# Tuning a nanobody against an Alteromonadales DNA-binding protein

The target was a DNA-binding protein from Alteromonadales, or possibly one domain of it. The site was a largely helical surface with adjoining loops, mixing hydrophobic and polar side chains.

Target sequence: MSNKISTSQLAFELSLQFGAIVNIQDLAHLFGVKSKLDKQYIDTLRQKGLKTFKLVDSNKAPHLVLTYDFLEFIRNQMDNR

Starting nanobody: QVQLQESGGGLVQAGGSLRLSCAASGSIDGIIFMGWYRQAPGKQREFVAISFAGITRYAGSVKGRFTISRDNAKNTVYLQMNSLEPEDTAVYYCNVETLLGNYWGQGTQVTVSA

In silico complex, binder last:
């Protein structure tokens, strides 16, 4: 049996502190992202597999993510060597 | 791209201590997870410790003996290893997961003699 910590446990813990649905800008701040998360940057993340959504059909509405989907995205990235 | 530089490995007698360091450099943007894994000869790489969002978690076999910590200003993660046992002998790998990529160090050998 592997001693791997599950993404579900990590997501549950993070959700208790910051919510299950989070504005992507708030996540960037939490993890010290220095780059501006403009539309182009967010589109790059979507192309890499990050699932985002908006609650309303508006260009000005914030991009939201499920905390679980965010952590799955991070944990499933291919190795960079 | 992110480069990881591990240090602090070596040979130590059982009961001793070592402190591993791993410094991340390069195009770093949004470090989500920093952690340590290890691989003993003939075994699969196994989880040791992880740090994220102010939370730490450890493999059961090292809990109470090992401590992970971070210096976010230096993008550096540490593993303080106390009460070392021969079973801790392995190559220890640093792992950093950022918003844009997943990176591994080259590994540092830890050998614990009886």

Nothing here was measured: the structures were predicted, and each effect on binding was a computational judgment of the modelled interface. Numbering is sequential along each chain, not by an antibody scheme. Every substitution was in the binder, and "the parent" means the best design up to that trial.

## Trial 1

With Ile55→Pro, Leu100→Phe and Tyr103→Leu, predicted affinity fell sharply. In the parent, these residues had rested against the target's Glu13, Tyr41 and Asn80, respectively. Proline may have strained CDR2, but the variant could not be placed reliably, so the cause stayed open.

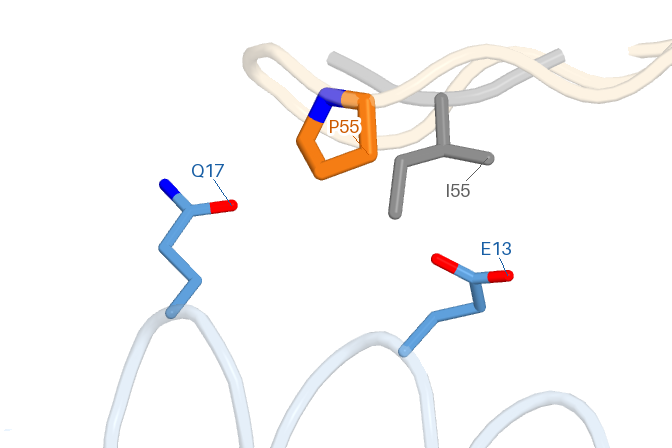
Ile55→Pro near the target's Glu13 and Gln17, with the old side chain gray, the new one orange and target residues blue. Throughout, dashed lines are the polar contacts of just the one model drawn; the text counts only contacts that most of the models share.

## Trial 2

Ile32→Gly, Glu97→Pro and Leu99→Gln were flagged as probably binding far more loosely than the parent. Ile32 had packed against the target's Phe31, Phe70 and Ile74, and Leu99 against its Val33, Tyr41, Leu45 and Phe70. Glu97 had formed a salt bridge with target Arg75. Removing hydrophobic bulk and a charge together plausibly explained why no convincing complex emerged.

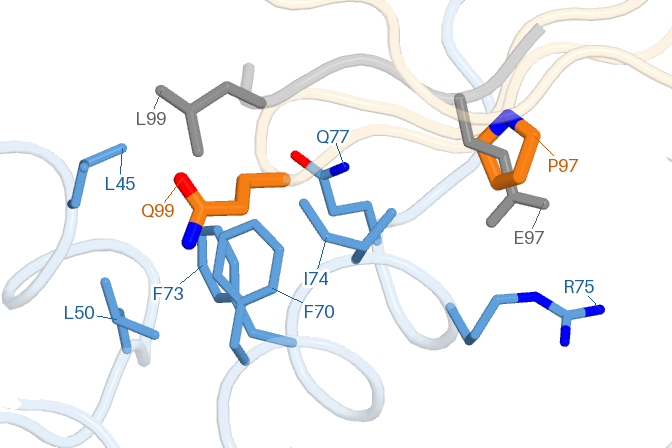
Leu99→Gln and Glu97→Pro near the target's Leu45, Phe70 and Arg75, with the variant overlaid on the parent's pose.

## Trial 3

Ile32→Val, Phe52→Ile and Gly101→Asp were a large predicted loss for binding. Valine trimmed the side chain facing the target's Phe31, Phe70 and Ile74, and isoleucine replaced a ring lying on its Leu10. Gly101 had hydrogen-bonded to target Gln77 through its backbone. The variant's placement was uncertain, and no culprit could be singled out.

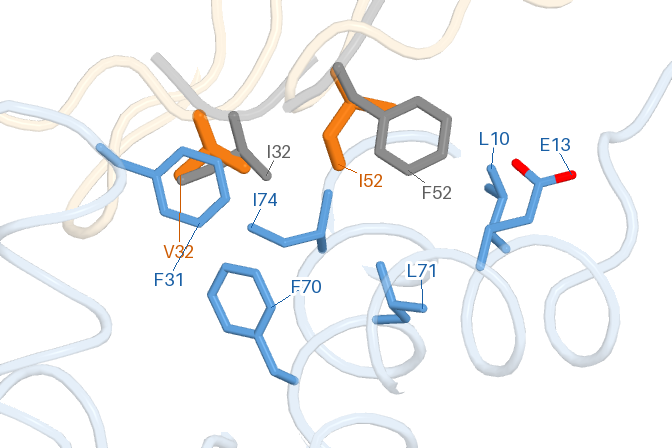
Ile32→Val and Phe52→Ile near the target's Leu10, Phe31, Phe70 and Ile74.

## Trial 4

The variant with Ile32→Thr, Leu99→Val and Gly101→Ser had much lower computed affinity. Threonine brought a hydroxyl to the target's nonpolar Phe31 patch, while valine had less reach than leucine toward its Tyr41 and Leu45. Either might have weakened packing, though there was no dependable model to check.

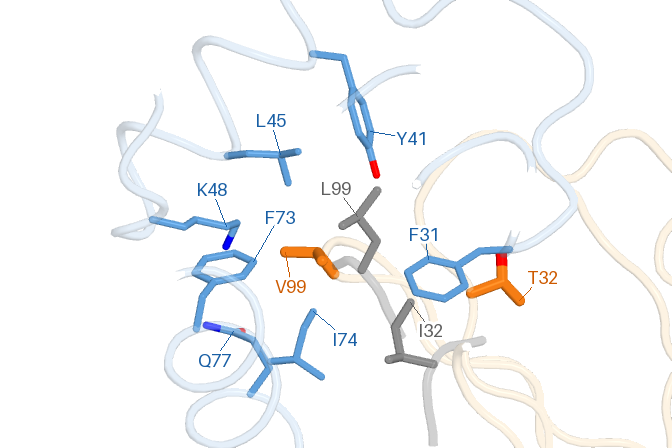
Leu99→Val and Ile32→Thr near the target's Phe31, Tyr41, Leu45 and Ile74.

## Trial 5

Ile31→Val, Ile32→Tyr and Arg57→Leu came out as probably much weaker than the parent. Ile31 had only grazed the target's Phe31, whereas Arg57 had packed on its Ile5 and paired with its Glu13. Leucine could not supply that charge, and tyrosine may have been too large for position 32. The binding mode was left unresolved.

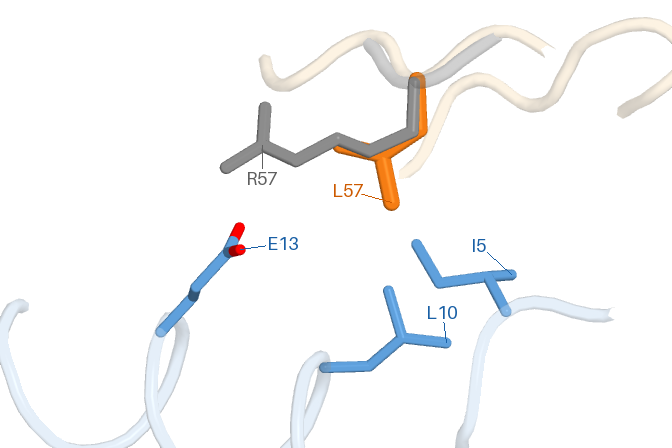
Arg57→Leu near the target's Ile5, Leu10 and Glu13, with the variant superimposed on the parent's pose.

## Trial 6

Ile55→Leu with Arg57→Asp was a predicted loss, though a less severe one. Both original residues had contacted the target's Glu13. Aspartate turned a salt-bridge partner into a like charge, making repulsion a reasonable suspect, but the modelled complex was too uncertain to show it.

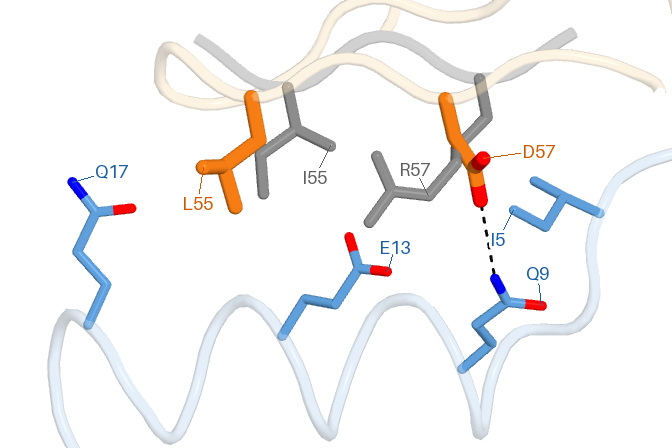
Arg57→Asp and Ile55→Leu near the target's Ile5, Glu13 and Gln17.

## Trial 7

Modelled affinity dropped steeply with Ile31→Leu and Leu100→Tyr. Ile31 had made little contact, while Leu100 had leaned on the target's Tyr41. As in trial 1, a ring at position 100 came with an unreliable pose, hinting that a branched aliphatic side chain fitted better.

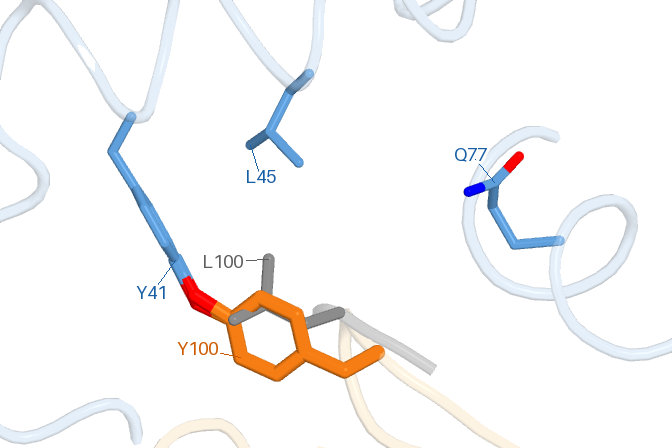
Leu100→Tyr near the target's Tyr41, Leu45 and Gln77.

## Trial 8

Ile32→Val, Phe33→Tyr and Phe52→Ile were flagged as probably far looser than the parent. Phe33 had sat among the target's Leu10, Leu71, Ile74 and Arg75, where an added hydroxyl might have been hard to accommodate. The other substitutions were shared with trial 3, however, and neither variant docked convincingly.

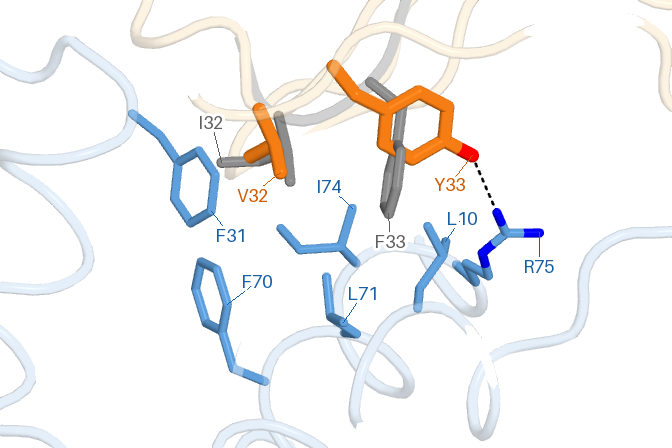
Ile32→Val and Phe33→Tyr near the target's Leu10, Phe31, Leu71 and Ile74.

## Trial 9

Asp29→Ile with Phe52→Ile was a heavy loss for predicted binding. Asp29 had hydrogen-bonded to the target's backbone at Lys34 and Ser35, and to the side chains of its Ser35 and Tyr41. Isoleucine has no polar side-chain atoms to do this, a likely reason that no trustworthy pose was found.

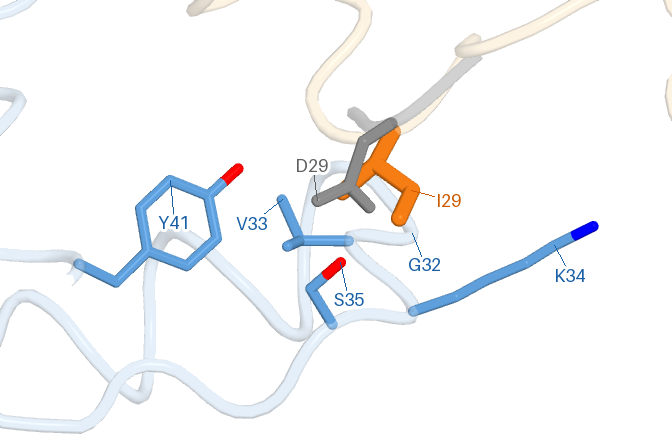
Asp29→Ile near the target's Lys34, Ser35 and Tyr41, with the variant overlaid on the parent's pose.

## Trial 10

Predicted affinity decreased greatly with Gly101→Arg and Asn102→Leu. Gly101's backbone had bonded to the target's Gln77, and Asn102 had packed there while hydrogen-bonding to its Asp79 and Asn80. Extra bulk and a nonpolar side chain may have suited this polar stretch poorly, although the new contacts could not be established.

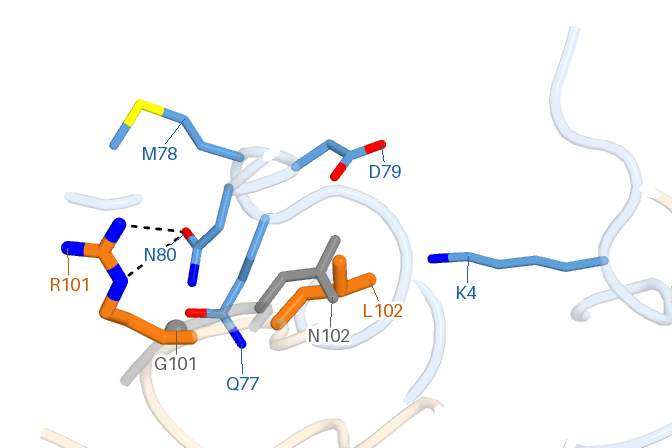
Asn102→Leu and Gly101→Arg near the target's Gln77, Asp79 and Asn80.

## Trial 11

Phe52→Ile with Ile55→Leu was flagged as probably tighter, and became the new parent. Position 52 moved from the target's Leu10 to its Leu14 and Phe31, and position 55 from its Glu13 to Leu14. Binder Asp29 also gained packing on target Ser35.

The two aliphatic side chains now converged on a leucine, plausibly making a better hydrophobic seal. Each had appeared in losing combinations, so either their earlier companions had been costly or they worked only as a pair.

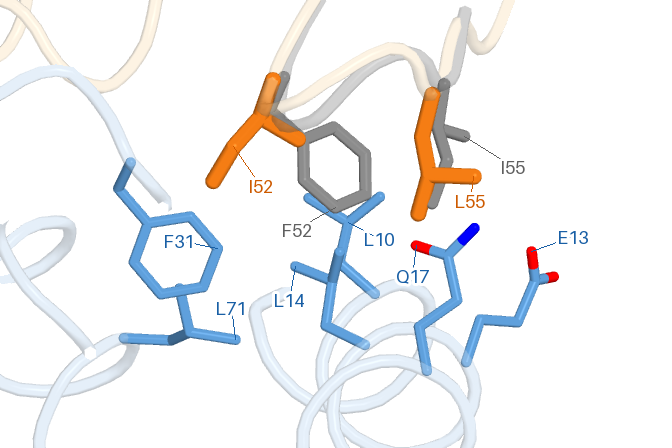
Phe52→Ile and Ile55→Leu near the target's Leu10, Glu13, Leu14 and Phe31.

## Trial 12

Leu100→Phe with Asn102→Phe was a large computed loss against the new parent. One ring replaced the leucine on the target's Tyr41, and the other removed an amide beside its Gln77, Asp79 and Asn80. The pose was indeterminate, but the result echoed earlier trouble with rings at 100 and a hydrophobe at 102.

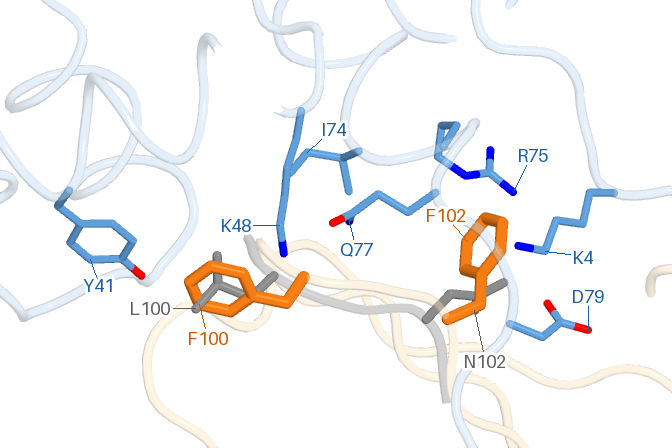
Asn102→Phe and Leu100→Phe near the target's Tyr41, Gln77 and Asp79, with the variant superimposed on the parent's pose.

## Trial 13

Ile50→Thr, Leu100→Lys and Tyr103→Arg greatly reduced predicted affinity. Ile50 had lightly brushed the target's Ile5 and Arg75, while Leu100 and Tyr103 had packed on its Tyr41 and Asn80. Lysine may have put an unwelcome charge near target Lys48, but no reliable complex was available to confirm that.

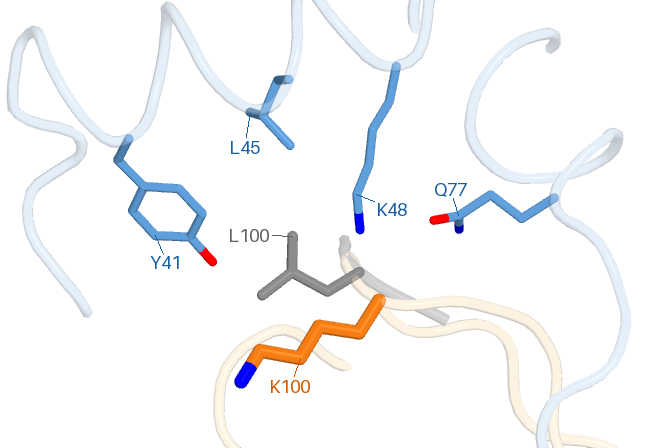
Leu100→Lys near the target's Tyr41, Leu45 and Lys48, with the variant overlaid on the parent's pose.

## Trial 14

Glu97→Val with Asn102→Ser was flagged as probably looser than the parent. Valine gave up salt bridges to the target's Lys4 and Arg75, packing on its Ile74 and Met78 instead. Serine bonded to the target's Gln77 backbone but lost the links to its Asp79 and Asn80.

Meanwhile, binder Phe33 left the target's Leu10 and Leu71 and picked up its Met78, and binder Arg45 approached the like-charged target Arg81. The new packing apparently did not repay the losses in this background.

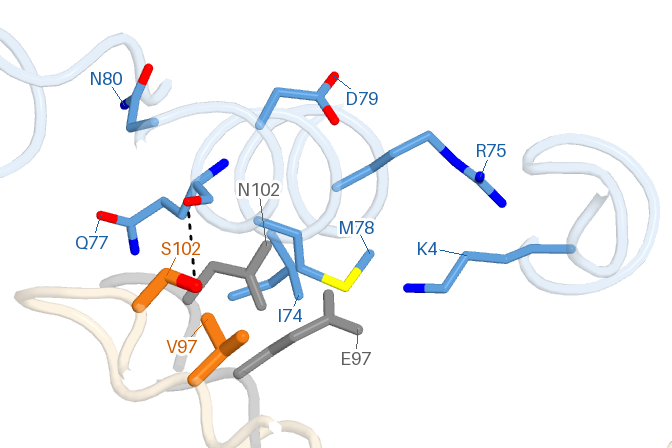
Asn102→Ser and Glu97→Val near the target's Lys4, Arg75, Gln77 and Met78.

## Trial 15

Ile32→Lys with Leu99→Ser was a predicted loss for binding. The nanobody adopted a different pose, in which neither new residue kept steady contact with the target. The old residues had together covered the hydrophobic surface around the target's Phe31, Val33 and Phe70, suggesting that they had anchored the original orientation.

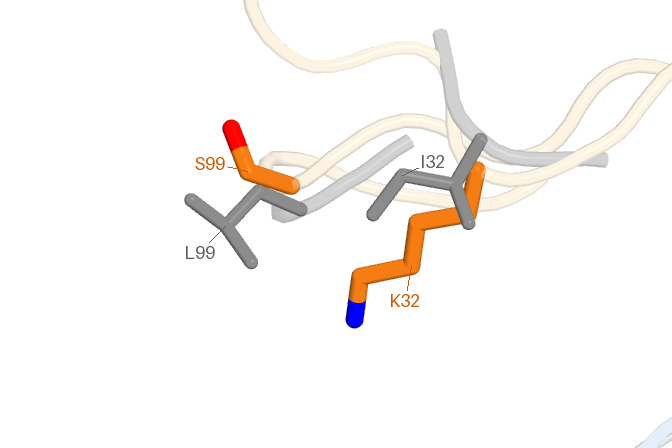
Leu99→Ser and Ile32→Lys, with the parent laid onto the new pose and no target residue near enough to draw.

## Trial 16

Computed affinity fell sharply with Ile32→Phe, Arg57→Tyr and Leu99→Met. Tyrosine removed the salt bridge to the target's Glu13. The other two stayed nonpolar but changed the shapes presented to its Phe70 and neighbors. No credible pose resulted, so hydrophobicity alone may not have been enough there.

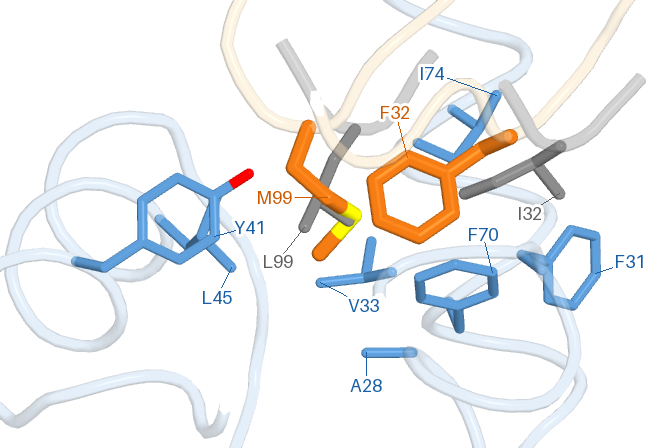
Leu99→Met and Ile32→Phe near the target's Phe31, Val33, Phe70 and Ile74.

## Trial 17

Ile32→Val, Phe33→Thr and Glu97→Val were flagged as probably tighter, and were all carried forward. Val32 kept its packing on the target's Phe31, Phe70 and Ile74. Thr33 traded the ring's broad contacts for target Met78, and Val97 lost the salt bridges and packed on target Ile74 and Met78.

The pose shifted. Binder Ile31 gained a backbone-to-backbone hydrogen bond with target Phe31, Ile50 reached target Met78, and Leu99 reached target Ala28, while Asp29 lost its bonds to the target's Lys34 and Ser35. Since Val97 had been part of a loss alongside Phe33, the smaller residues at 32 and 33 may have let the binder settle around Met78.

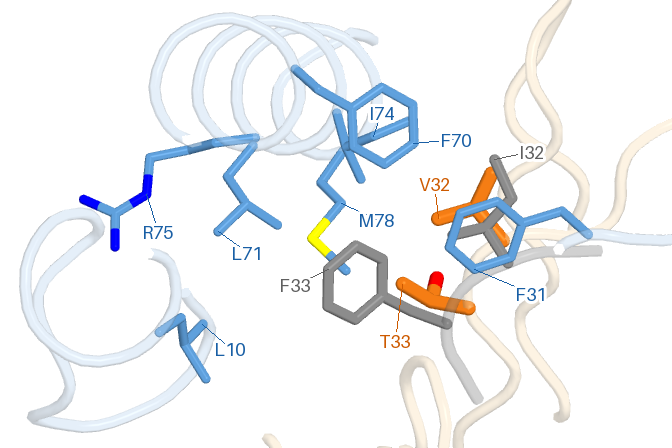
Ile32→Val and Phe33→Thr near the target's Phe31, Phe70, Ile74 and Met78.

## Trial 18

Thr33→Trp, Ala53→Tyr and Thr98→Tyr were a large predicted loss. Thr33 had touched the target's Met78, Ala53 had packed on its Phe31, and Thr98's backbone had bonded to its Gln77. Large rings at these close contacts probably crowded the interface, though the variant's position could not be pinned down.

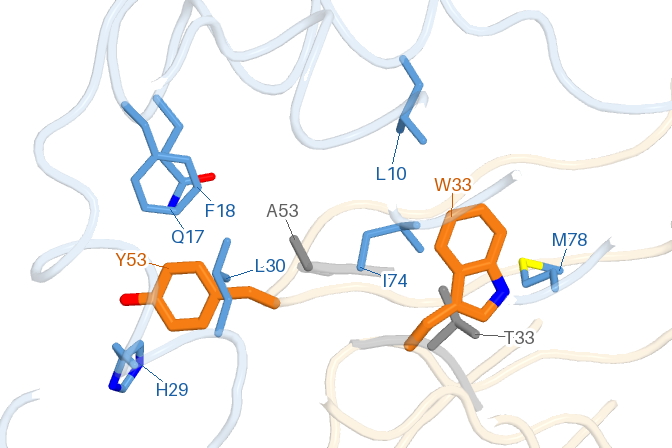
Ala53→Tyr and Thr33→Trp near the target's Gln17, Leu30, Ile74 and Met78.

## Trial 19

Predicted affinity increased with Ile50→Leu, Gly101→Asp and Asn102→Ser, and all three were kept. Leu50 held the target's Met78 and added its Ile5. Ser102 packed on target Gln77 and bonded to its backbone, giving up asparagine's bonds to target Met78 and Asn80. Asp101, like the glycine, scarcely touched the target, so the contacts did not explain its role.

Binder Asp29 regained its bonds to the target's Lys34 and Ser35 backbone, while Leu100 lost packing on target Lys48. Both Asp101 and Ser102 had featured in earlier losses, so context presumably mattered.

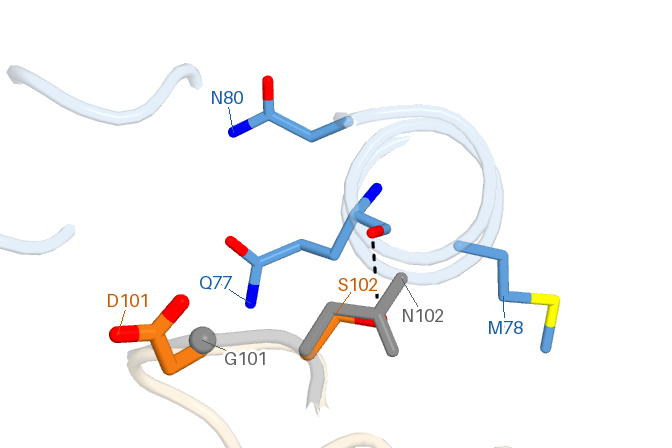
Asn102→Ser and Gly101→Asp near the target's Gln77, Met78 and Asn80.

## The final design and what the target wants

The trial 19 variant was the best overall, with a confidently modelled interface and far better predicted binding than the start. It carried Ile32→Val, Phe33→Thr, Ile50→Leu, Phe52→Ile, Ile55→Leu, Glu97→Val, Gly101→Asp and Asn102→Ser.

Final sequence: QVQLQESGGGLVQAGGSLRLSCAASGSIDGIVTMGWYRQAPGKQREFVALSIAGLTRYAGSVKGRFTISRDNAKNTVYLQMNSLEPEDTAVYYCNVVTLLDSYWGQGTQVTVSA

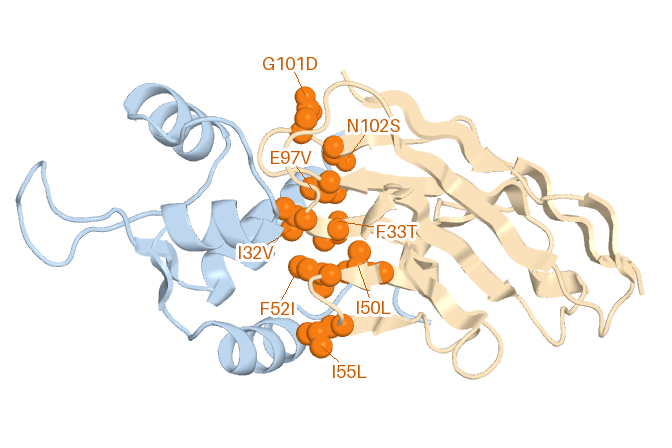
The whole final complex, with the target pale blue, the binder pale orange and side chains that differ from the start as orange spheres.

No substitution was tested alone, so these preferences are inferences from combinations. The predictions favored compact, mostly aliphatic side chains over the target's hydrophobic surface. Binder Val32 and Leu99 covered its Phe31, Val33, Phe70 and Ile74, with Leu100 on its Tyr41 and Leu45. Ile52 and Leu55 met the target's Leu14, while Thr33, Leu50 and Val97 gathered around its Met78.

At the edges, the predictions favored polar groups that could bond to the target's backbone: Asp29 at its Lys34–Ser35 loop and Ser102 at its Gln77. Every variant replacing Arg57 fared worse, although that residue ended up packed on target Leu10 without its original salt bridge.

The models argued against rings or strongly polar residues at binder position 32, any tested replacement of Leu99 or Leu100, hydrophobes at 29 or 102, and large aromatics added together at 33, 53 and 98. Overall, they favored a close hydrophobic fit over added bulk, even at the price of salt bridges.